# Mutations in a minibinder against a bacterial pilin assembly protein

The starting design was a helical minibinder of 90 residues, modelled along one face of a bacterial pilin assembly protein.

Target sequence: MNAKQFVENWVKLRSELLLSFMNAHEESEVAARIAALELTPKQHEQLRAILDSVLRDTMYTLLLGLDGAASIGGEQQTYTLHDESGNLISDCGELEAAAWEAFHGQDQAPEGD

Starting binder sequence: GREEKLELIEAARELAEELREAFREVVRGEAAERVDKAFDAFLKLLKAMEKALREGRGELREMSPEEVAAMLAAYFKFFAGRIKRILEQQ

This is the structural model for those sequences.
């Protein structure tokens, strides 16, 4: 697995988590708390957009932190990432540009159409 | 507008290139490779931002020039921290 494939998996995870949070039939605590708010359809879509932005910004910041391009918890380090077969995913700088492209370099929302 | 944002990003890229050349002249040994690799990564990021804005896509379109300048300053701050850490590990 290379850095681009790794980032693409984080993009997939962003979508999966968002769907999970917004689905009232999920048994997760987040889904249950959102359902309890009894939001109008407009408010529900506004919350979806907010949570999507939270996921995007959090995941992007974490990927930069893993690449040594940002701090995590006030500490900035260089990490090395390997897959289970020992292939290098990132050693320094492979994630930053790929993460920016995936999370900030594309149009973000369906309404952006 | 868009052209002003492009000028900011281009100026940042040119500054990073000048700094890269300066560091290549003074940093020696294993740290030199790590420093140069960090510059390559940072330049790749700035080039991705330029390309996206020129292609009319991505979030930079919705930012003001002032917001782009603040963003670039923040990226330079973290980049400077990365260089400092590499040099401290010699």
């Amino acid at each position: 697995m290379n850095a681009k494939q790794f980032v693409e998996n984080w993009v997939k995870l962003r979508s999966e988590l968002l769907l999970s949070f917004m689905n009232a039939h999920e048994e997760s605590e987040v889904a249950a708390r959102i359902a309890a708010l009894e939001l109008t359809p407009k408010q529900h879509e506004q919350l979806r957009a907010i949570l999507d932005s939270v996921l995007r910004d959090t995941m992007y910041t974490l990927l930069l932190g893993l690449d040594g391009a940002a701090s995590i918890g006030g500490e900035q380090q260089t990490y090395t990432l390997h897959d289970e077969s020992g292939n290098l995913i990132s050693d320094c700088g492979e994630l930053e540009a790929a993460a920016w492209e995936a999370f900030h370099g594309q149009d973000q929302a369906p309404e952006g159409d | 507008g868009r052209e002003e944002k492009l000028e900011l990003i281009e100026a940042a890229r040119e500054l990073a290139e000048e700094l890269r050349e300066a560091f290549r002249e003074v940093v020696r040994g294993e740290a030199a490779e790590r420093v140069d690799k960090a510059f390559d990564a940072f330049l790749k990021l700035l080039k991705a931002m330029e390309k996206a804005l020129r292609e009319g896509r991505g979030e930079l379109r919705e930012m003001s020039p002032e917001e782009v300048a603040a963003m670039l300053a923040a990226y330079f701050k973290f980049f400077a921290g990365r260089i400092k850490r590499i040099l401290e590990q010699q």

The binder's second helix lay against target Glu96, Ala97 and Trp100, with binder Lys37 forming salt bridges to target Asp91 and Glu94. The following loop reached target Arg56, Glu101, His104 and Asp107, while the third helix met target Tyr60, Asp67, Ala70 and Gln76.

All structures and binding effects described here were computed, not measured. Each mutant was built on and compared with the baseline, the best design up to that point.

## 1. R61A/R82T

R61A/R82T decreased predicted affinity. Binder Arg61, in the loop, had formed a salt bridge with target Asp107, and Arg82, in the third helix, had hydrogen-bonded to the backbone of target Asp67. Both replacements were short and uncharged, but the mutant could not be placed reliably, leaving the cause unresolved.

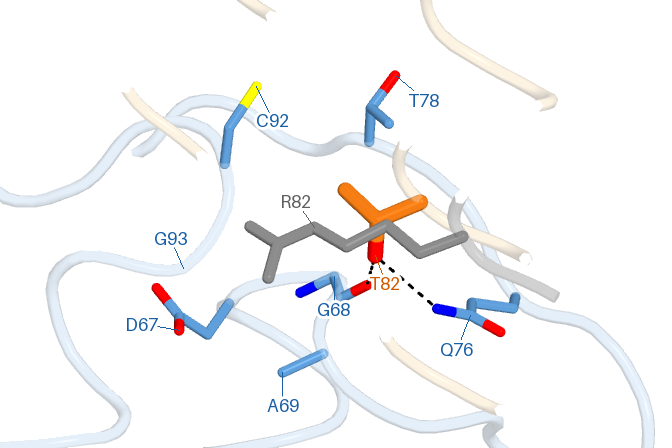
R82T near target Asp67, Gly68 and Ala69, with the old side chain gray, the new one orange and target residues blue. Throughout, dashed lines are the polar contacts of just the one model drawn; the text goes by what most predictions agree on, which may be fewer bonds.

## 2. L45K/R85N

L45K/R85N also scored below the baseline. Binder Leu45, in the second helix, had packed against target Glu96, Ala97 and Trp100, while Arg85, in the third, had bonded to the target's Gln76 backbone. No dependable binding geometry emerged. Burying a charge beside the tryptophan may have been costly, although neither mutation was isolated.

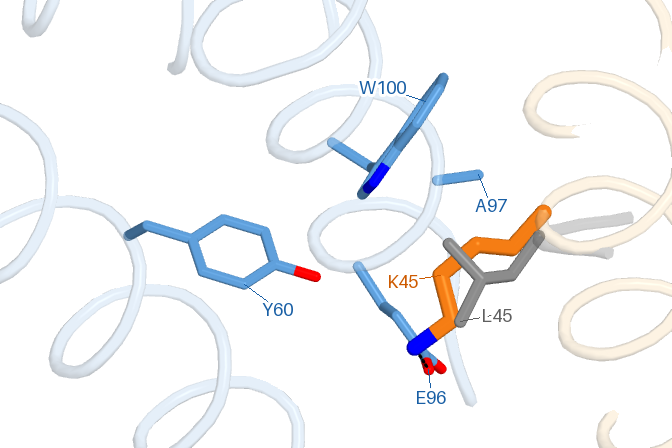
L45K beside target Glu96, Ala97 and Trp100.

## 3. E59D

E59D was predicted to boost binding and became the baseline. Like the glutamate, this loop aspartate formed a salt bridge with target Arg56 and hydrogen bonds with His104, including one between backbones. It no longer packed against Arg56 but added a hydrogen bond to target Gln108. The shorter acid may have fitted this polar site with less strain.

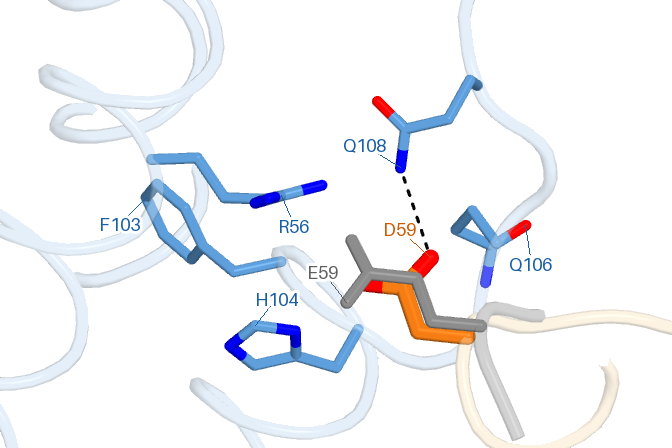
E59D among target Arg56, His104 and Gln108.

## 4. A41I/K44P

Predicted affinity fell sharply with A41I/K44P, both in the second helix. Ile41 extended alanine's contact with target Gly93 to Cys92 and Glu94, but Pro44 gave up lysine's packing on Ala97. Binder Ala48 and Ala52 also lost target Trp100. Proline, which lacks a backbone NH, may have distorted the helix, though crowding by isoleucine could have contributed.

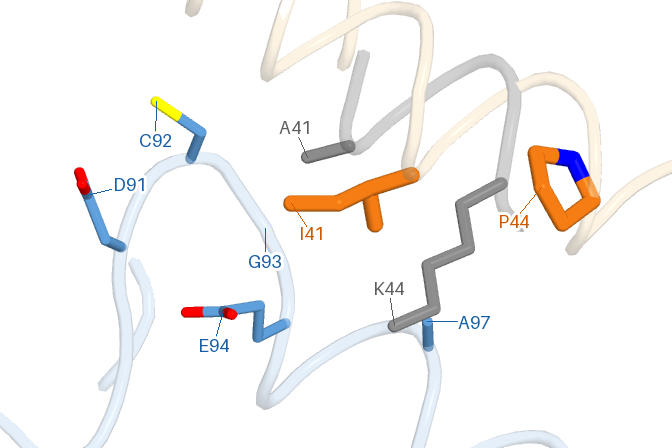
A41I/K44P facing target Cys92, Gly93, Glu94 and Ala97.

## 5. A31V

A31V left predicted affinity essentially unchanged and was not kept. Neither alanine nor valine at this second-helix position made lasting contact with the target, so the added bulk had little to act on.

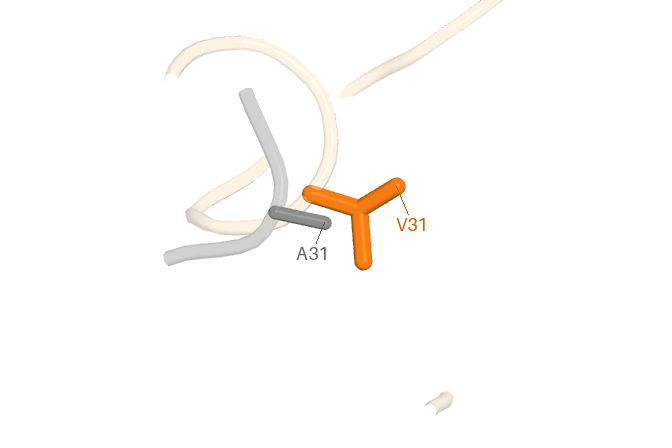
A31V, with no target residue near enough to be drawn.

## 6. L45Q

L45Q was a poorer predicted binder. The second-helix glutamine still packed against target Glu96 and Trp100 and gained a hydrogen bond to Tyr60, but lost Ala97. The new bond apparently did not repay the cost of placing a polar amide where leucine had covered nonpolar surface.

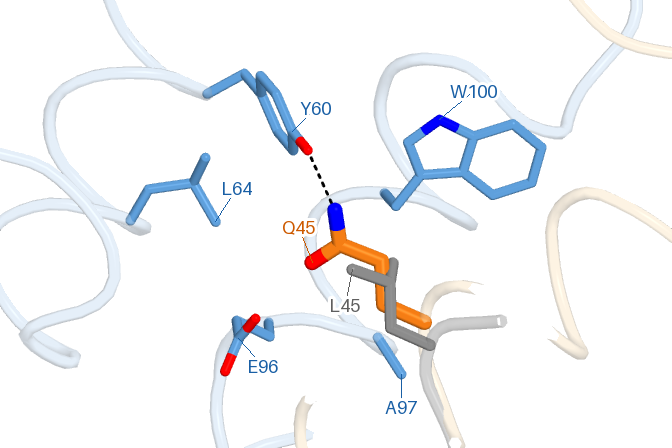
L45Q among target Tyr60, Glu96, Ala97 and Trp100.

## 7. G58K/F78Y

G58K/F78Y scored far below the baseline, and its placement on the target was uncertain. Binder Gly58, in the loop, had grazed the target from His104 to Asp107. Phe78, in the third helix, had rested on target Ala69 and Ala70, with its backbone bonded to Gln76. Either lost loop flexibility or a poorly accommodated hydroxyl could have been responsible.

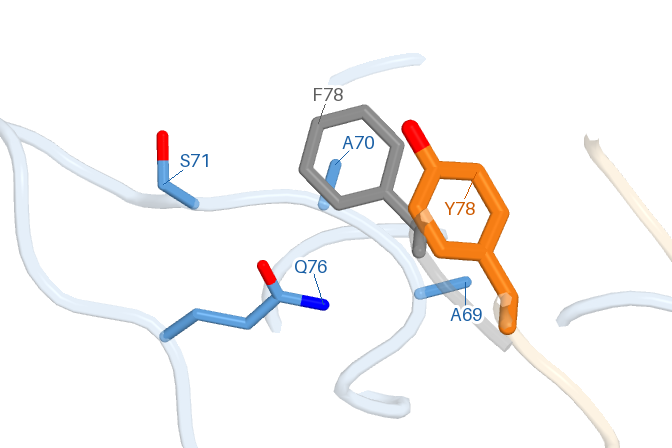
F78Y near target Ala69, Ala70 and Gln76.

## 8. G58L/R61K

The loop mutant G58L/R61K was predicted to diminish binding greatly. Leu58 only brushed target Gln108, and Lys61 did not maintain arginine's salt bridge to Asp107. Binder Arg57 and Asp59 also lost their bridges to target Glu101 and Arg56, suggesting that the loop as a whole had been displaced.

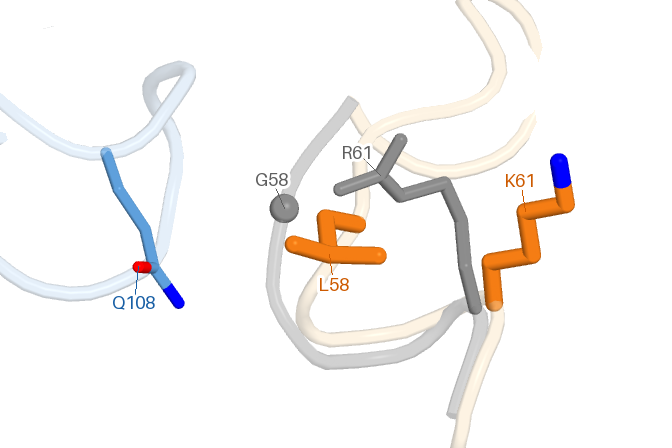
G58L/R61K near target Gln108, with the old binder superimposed on the new pose.

## 9. R61K

R61K alone scored level with the baseline and was not adopted. Lysine preserved the loop's salt bridge with target Asp107, so either positive side chain appeared adequate. This implicated G58L in the previous loss, perhaps because the loop needed glycine's small size or backbone freedom.

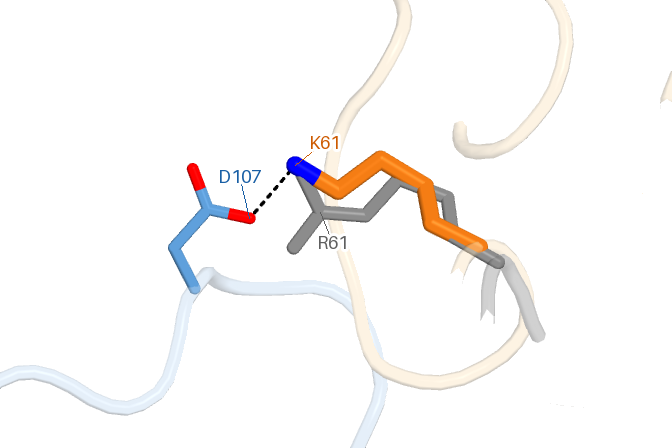
R61K beside target Asp107.

## 10. R57Q

R57Q made no appreciable difference to predicted affinity and was set aside. The loop arginine had bridged to target Glu101 and bonded to the Gly105 backbone, whereas glutamine merely skimmed Gly105 and Asp107. Those bonds may have been worth little, or were offset by small gains such as binder Tyr75 packing against target Glu96.

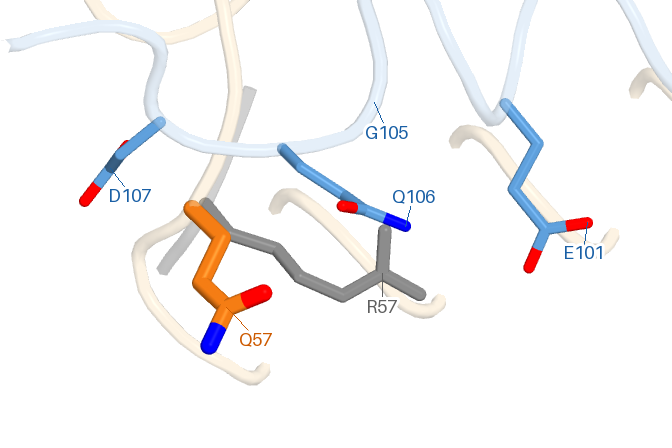
R57Q near target Glu101, Gly105 and Asp107.

## 11. A74V/G81N

Predicted affinity increased with A74V/G81N, and both third-helix mutations were carried forward. Val74, like alanine, made no persistent target contact. Asn81 packed against and hydrogen-bonded to target Gln76, which glycine had scarcely reached, and binder Arg82 gained a bond to the target's Gly68 backbone. The pairing of amides offered a plausible explanation, but Val74 could have helped indirectly.

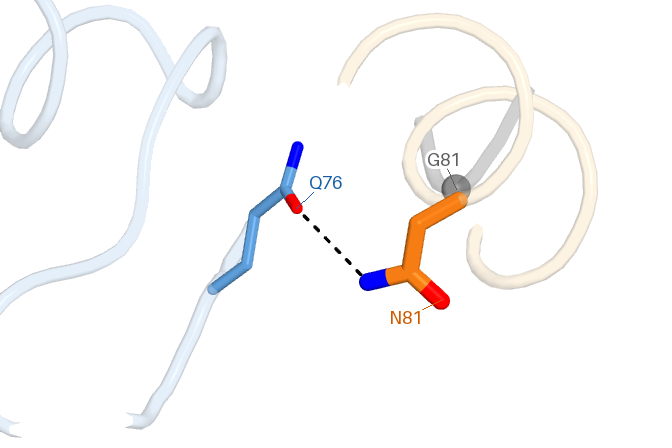
G81N beside target Gln76.

## 12. K44Y/R85H

K44Y/R85H was a much poorer predicted binder. In the second helix, Tyr44 kept lysine's contact with target Ala97 and added a hydrogen bond to Glu101. In the third, His85 lost arginine's bond to the target's Gln76 backbone, and binder Phe78 and Asn81 each lost some contact with Gln76. Loosening around that residue may have outweighed the new bond, although Tyr44 could not be excluded as a cause.

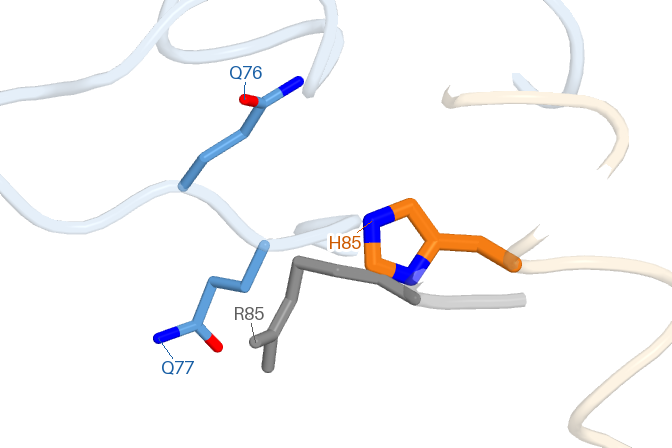
R85H near target Gln76 and Gln77.

## 13. D59F

D59F decreased predicted affinity. The loop phenylalanine retained the backbone bond and packing with target His104, but lost the other hydrogen bond to it and the salt bridge to Arg56. Together with E59D, this suggested that the site preferred a compact acid to a large nonpolar ring.

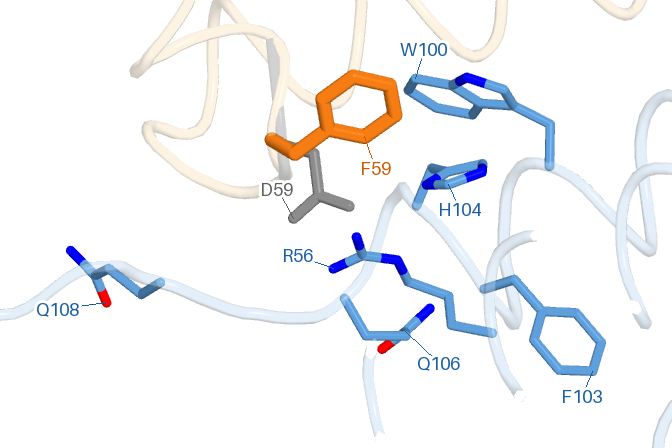
D59F among target Arg56, Trp100 and His104.

## 14. K44V/M49V

K44V/M49V scored well below the baseline. The new second-helix valines still touched target Ala97 and Trp100, respectively, but binder Leu60 lost its packing against Trp100. Valine is short and, being branched near the backbone, less suited to helices than lysine or methionine. The pair may therefore have weakened both the helix and the enclosure around the tryptophan.

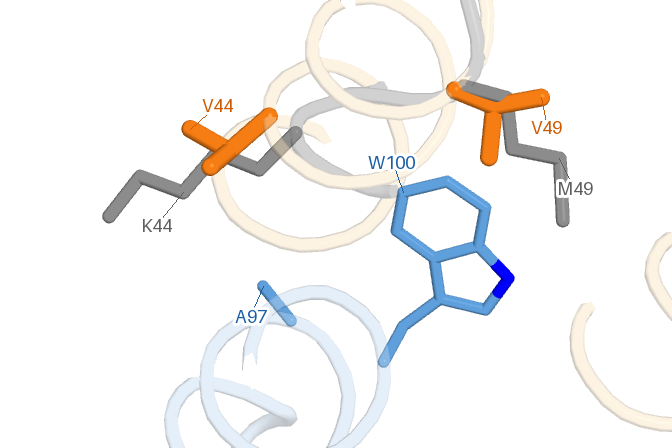
K44V/M49V facing target Ala97 and Trp100.

## 15. M49R/R82H

A large drop in predicted affinity followed M49R/R82H, which yielded no trustworthy model of the complex. Binder Met49, in the second helix, had packed against target Trp100. Arg82, in the third, had formed a salt bridge with target Asp67, bonded to the Asp67 and Gly68 backbones and touched Ala69. Arginine could have disturbed the nonpolar packing, while histidine probably lacked the reach and charge to replace Arg82.

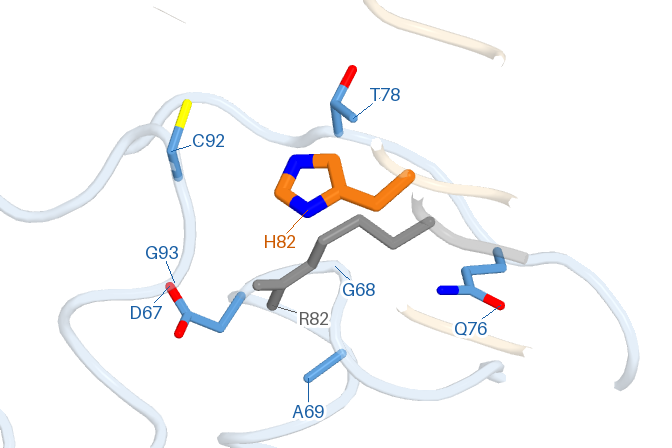
R82H near target Asp67, Gly68 and Ala69.

## 16. R61K/Q89V

R61K/Q89V had no clear effect on predicted binding, and the baseline stood. Lys61 again kept the loop's salt bridge to target Asp107. At the end of the third helix, Gln89 had only grazed target Thr78, so valine's lack of contact apparently cost little.

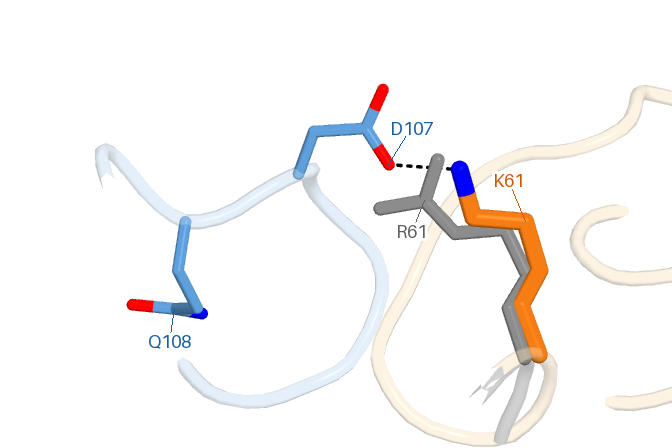
R61K near target Asp107 and Gln108.

## 17. A48N

A48N scored about the same as the baseline and was not retained. Asparagine packed against target Trp100 from the second helix, as alanine had, without adding a hydrogen bond. This position seemed to tolerate a small polar group without profiting from it.

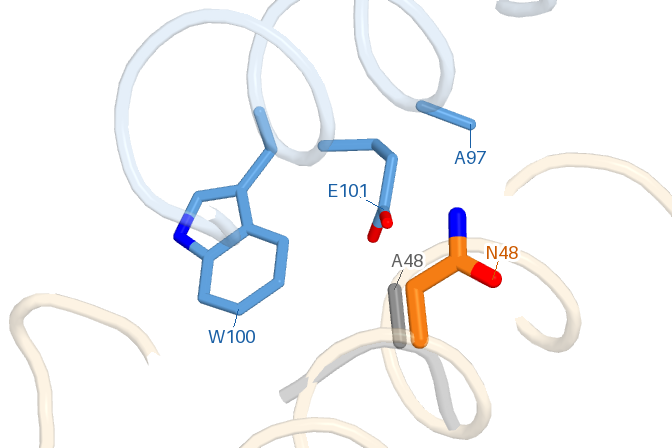
A48N near target Ala97, Trp100 and Glu101.

## 18. K37R/L45F

K37R/L45F was a better predicted binder, and both second-helix mutations were kept. Arg37 preserved lysine's salt bridges to target Asp91 and Glu94 and also packed against Cys92. Phe45 covered target Glu96, Ala97 and Trp100, whereas the baseline leucine had missed Ala97; binder Ala48 meanwhile lost contact with Trp100. A broader nonpolar face fitted the earlier results at position 45, but the gain could not be assigned to either mutation alone.

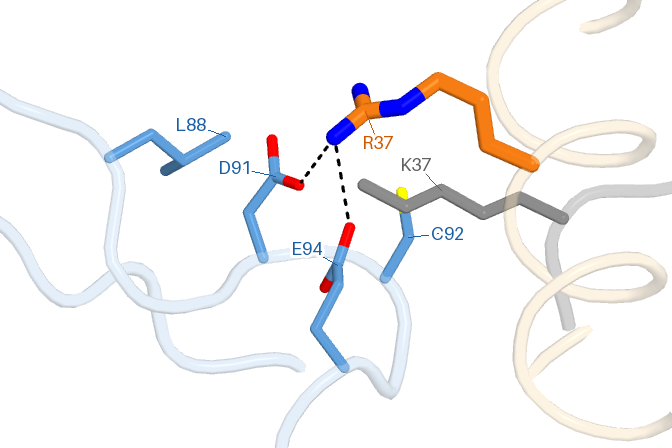
K37R near target Asp91, Cys92 and Glu94.

## Final design and interface requirements

The best design overall carried K37R/L45F/E59D/A74V/G81N. Its predicted affinity was far above that of the starting design, and its interface was modelled with confidence.

Final binder sequence: GREEKLELIEAARELAEELREAFREVVRGEAAERVDRAFDAFLKFLKAMEKALREGRGDLREMSPEEVAAMLAVYFKFFANRIKRILEQQ

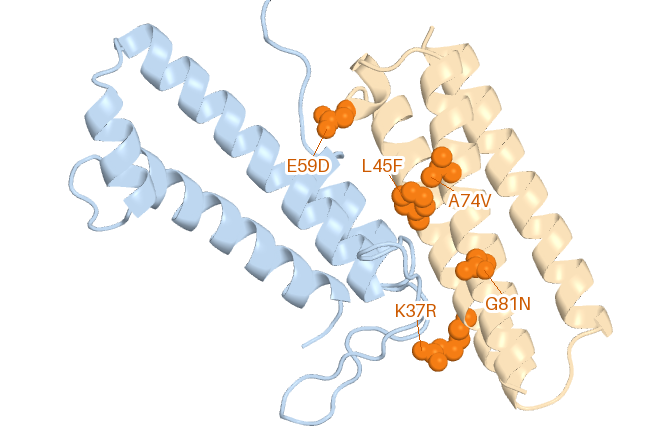
The final complex, with the target pale blue, the binder pale orange and side chains that differ from the start as orange spheres.

The predictions favored nonpolar packing around target Trp100, supplied by binder Phe45, Met49, Ala52 and Leu60, with charged and polar contacts on either side. These included a positive residue at binder position 37 for target Asp91 and Glu94, and a short acid at 59 for target Arg56 and His104. On the third helix, the favored arrangement had Tyr75 bonded to target Tyr60, Arg82 reaching Asp67, and Phe78, Asn81 and Arg85 gathered around Gln76. Among the retained mutations, only E59D was tested alone.

The predictions disfavored glutamine at binder position 45, phenylalanine at 59 and, by inference, a bulky replacement for Gly58. Paired mutations also argued, less directly, against placing a charge at 45 or 49, shortening Met49, Arg82 or Arg85, or replacing Lys44, particularly with proline. The substitutions tried at 31, 48, 57 and 89, and lysine at 61 with Gly58 intact, made little predicted difference.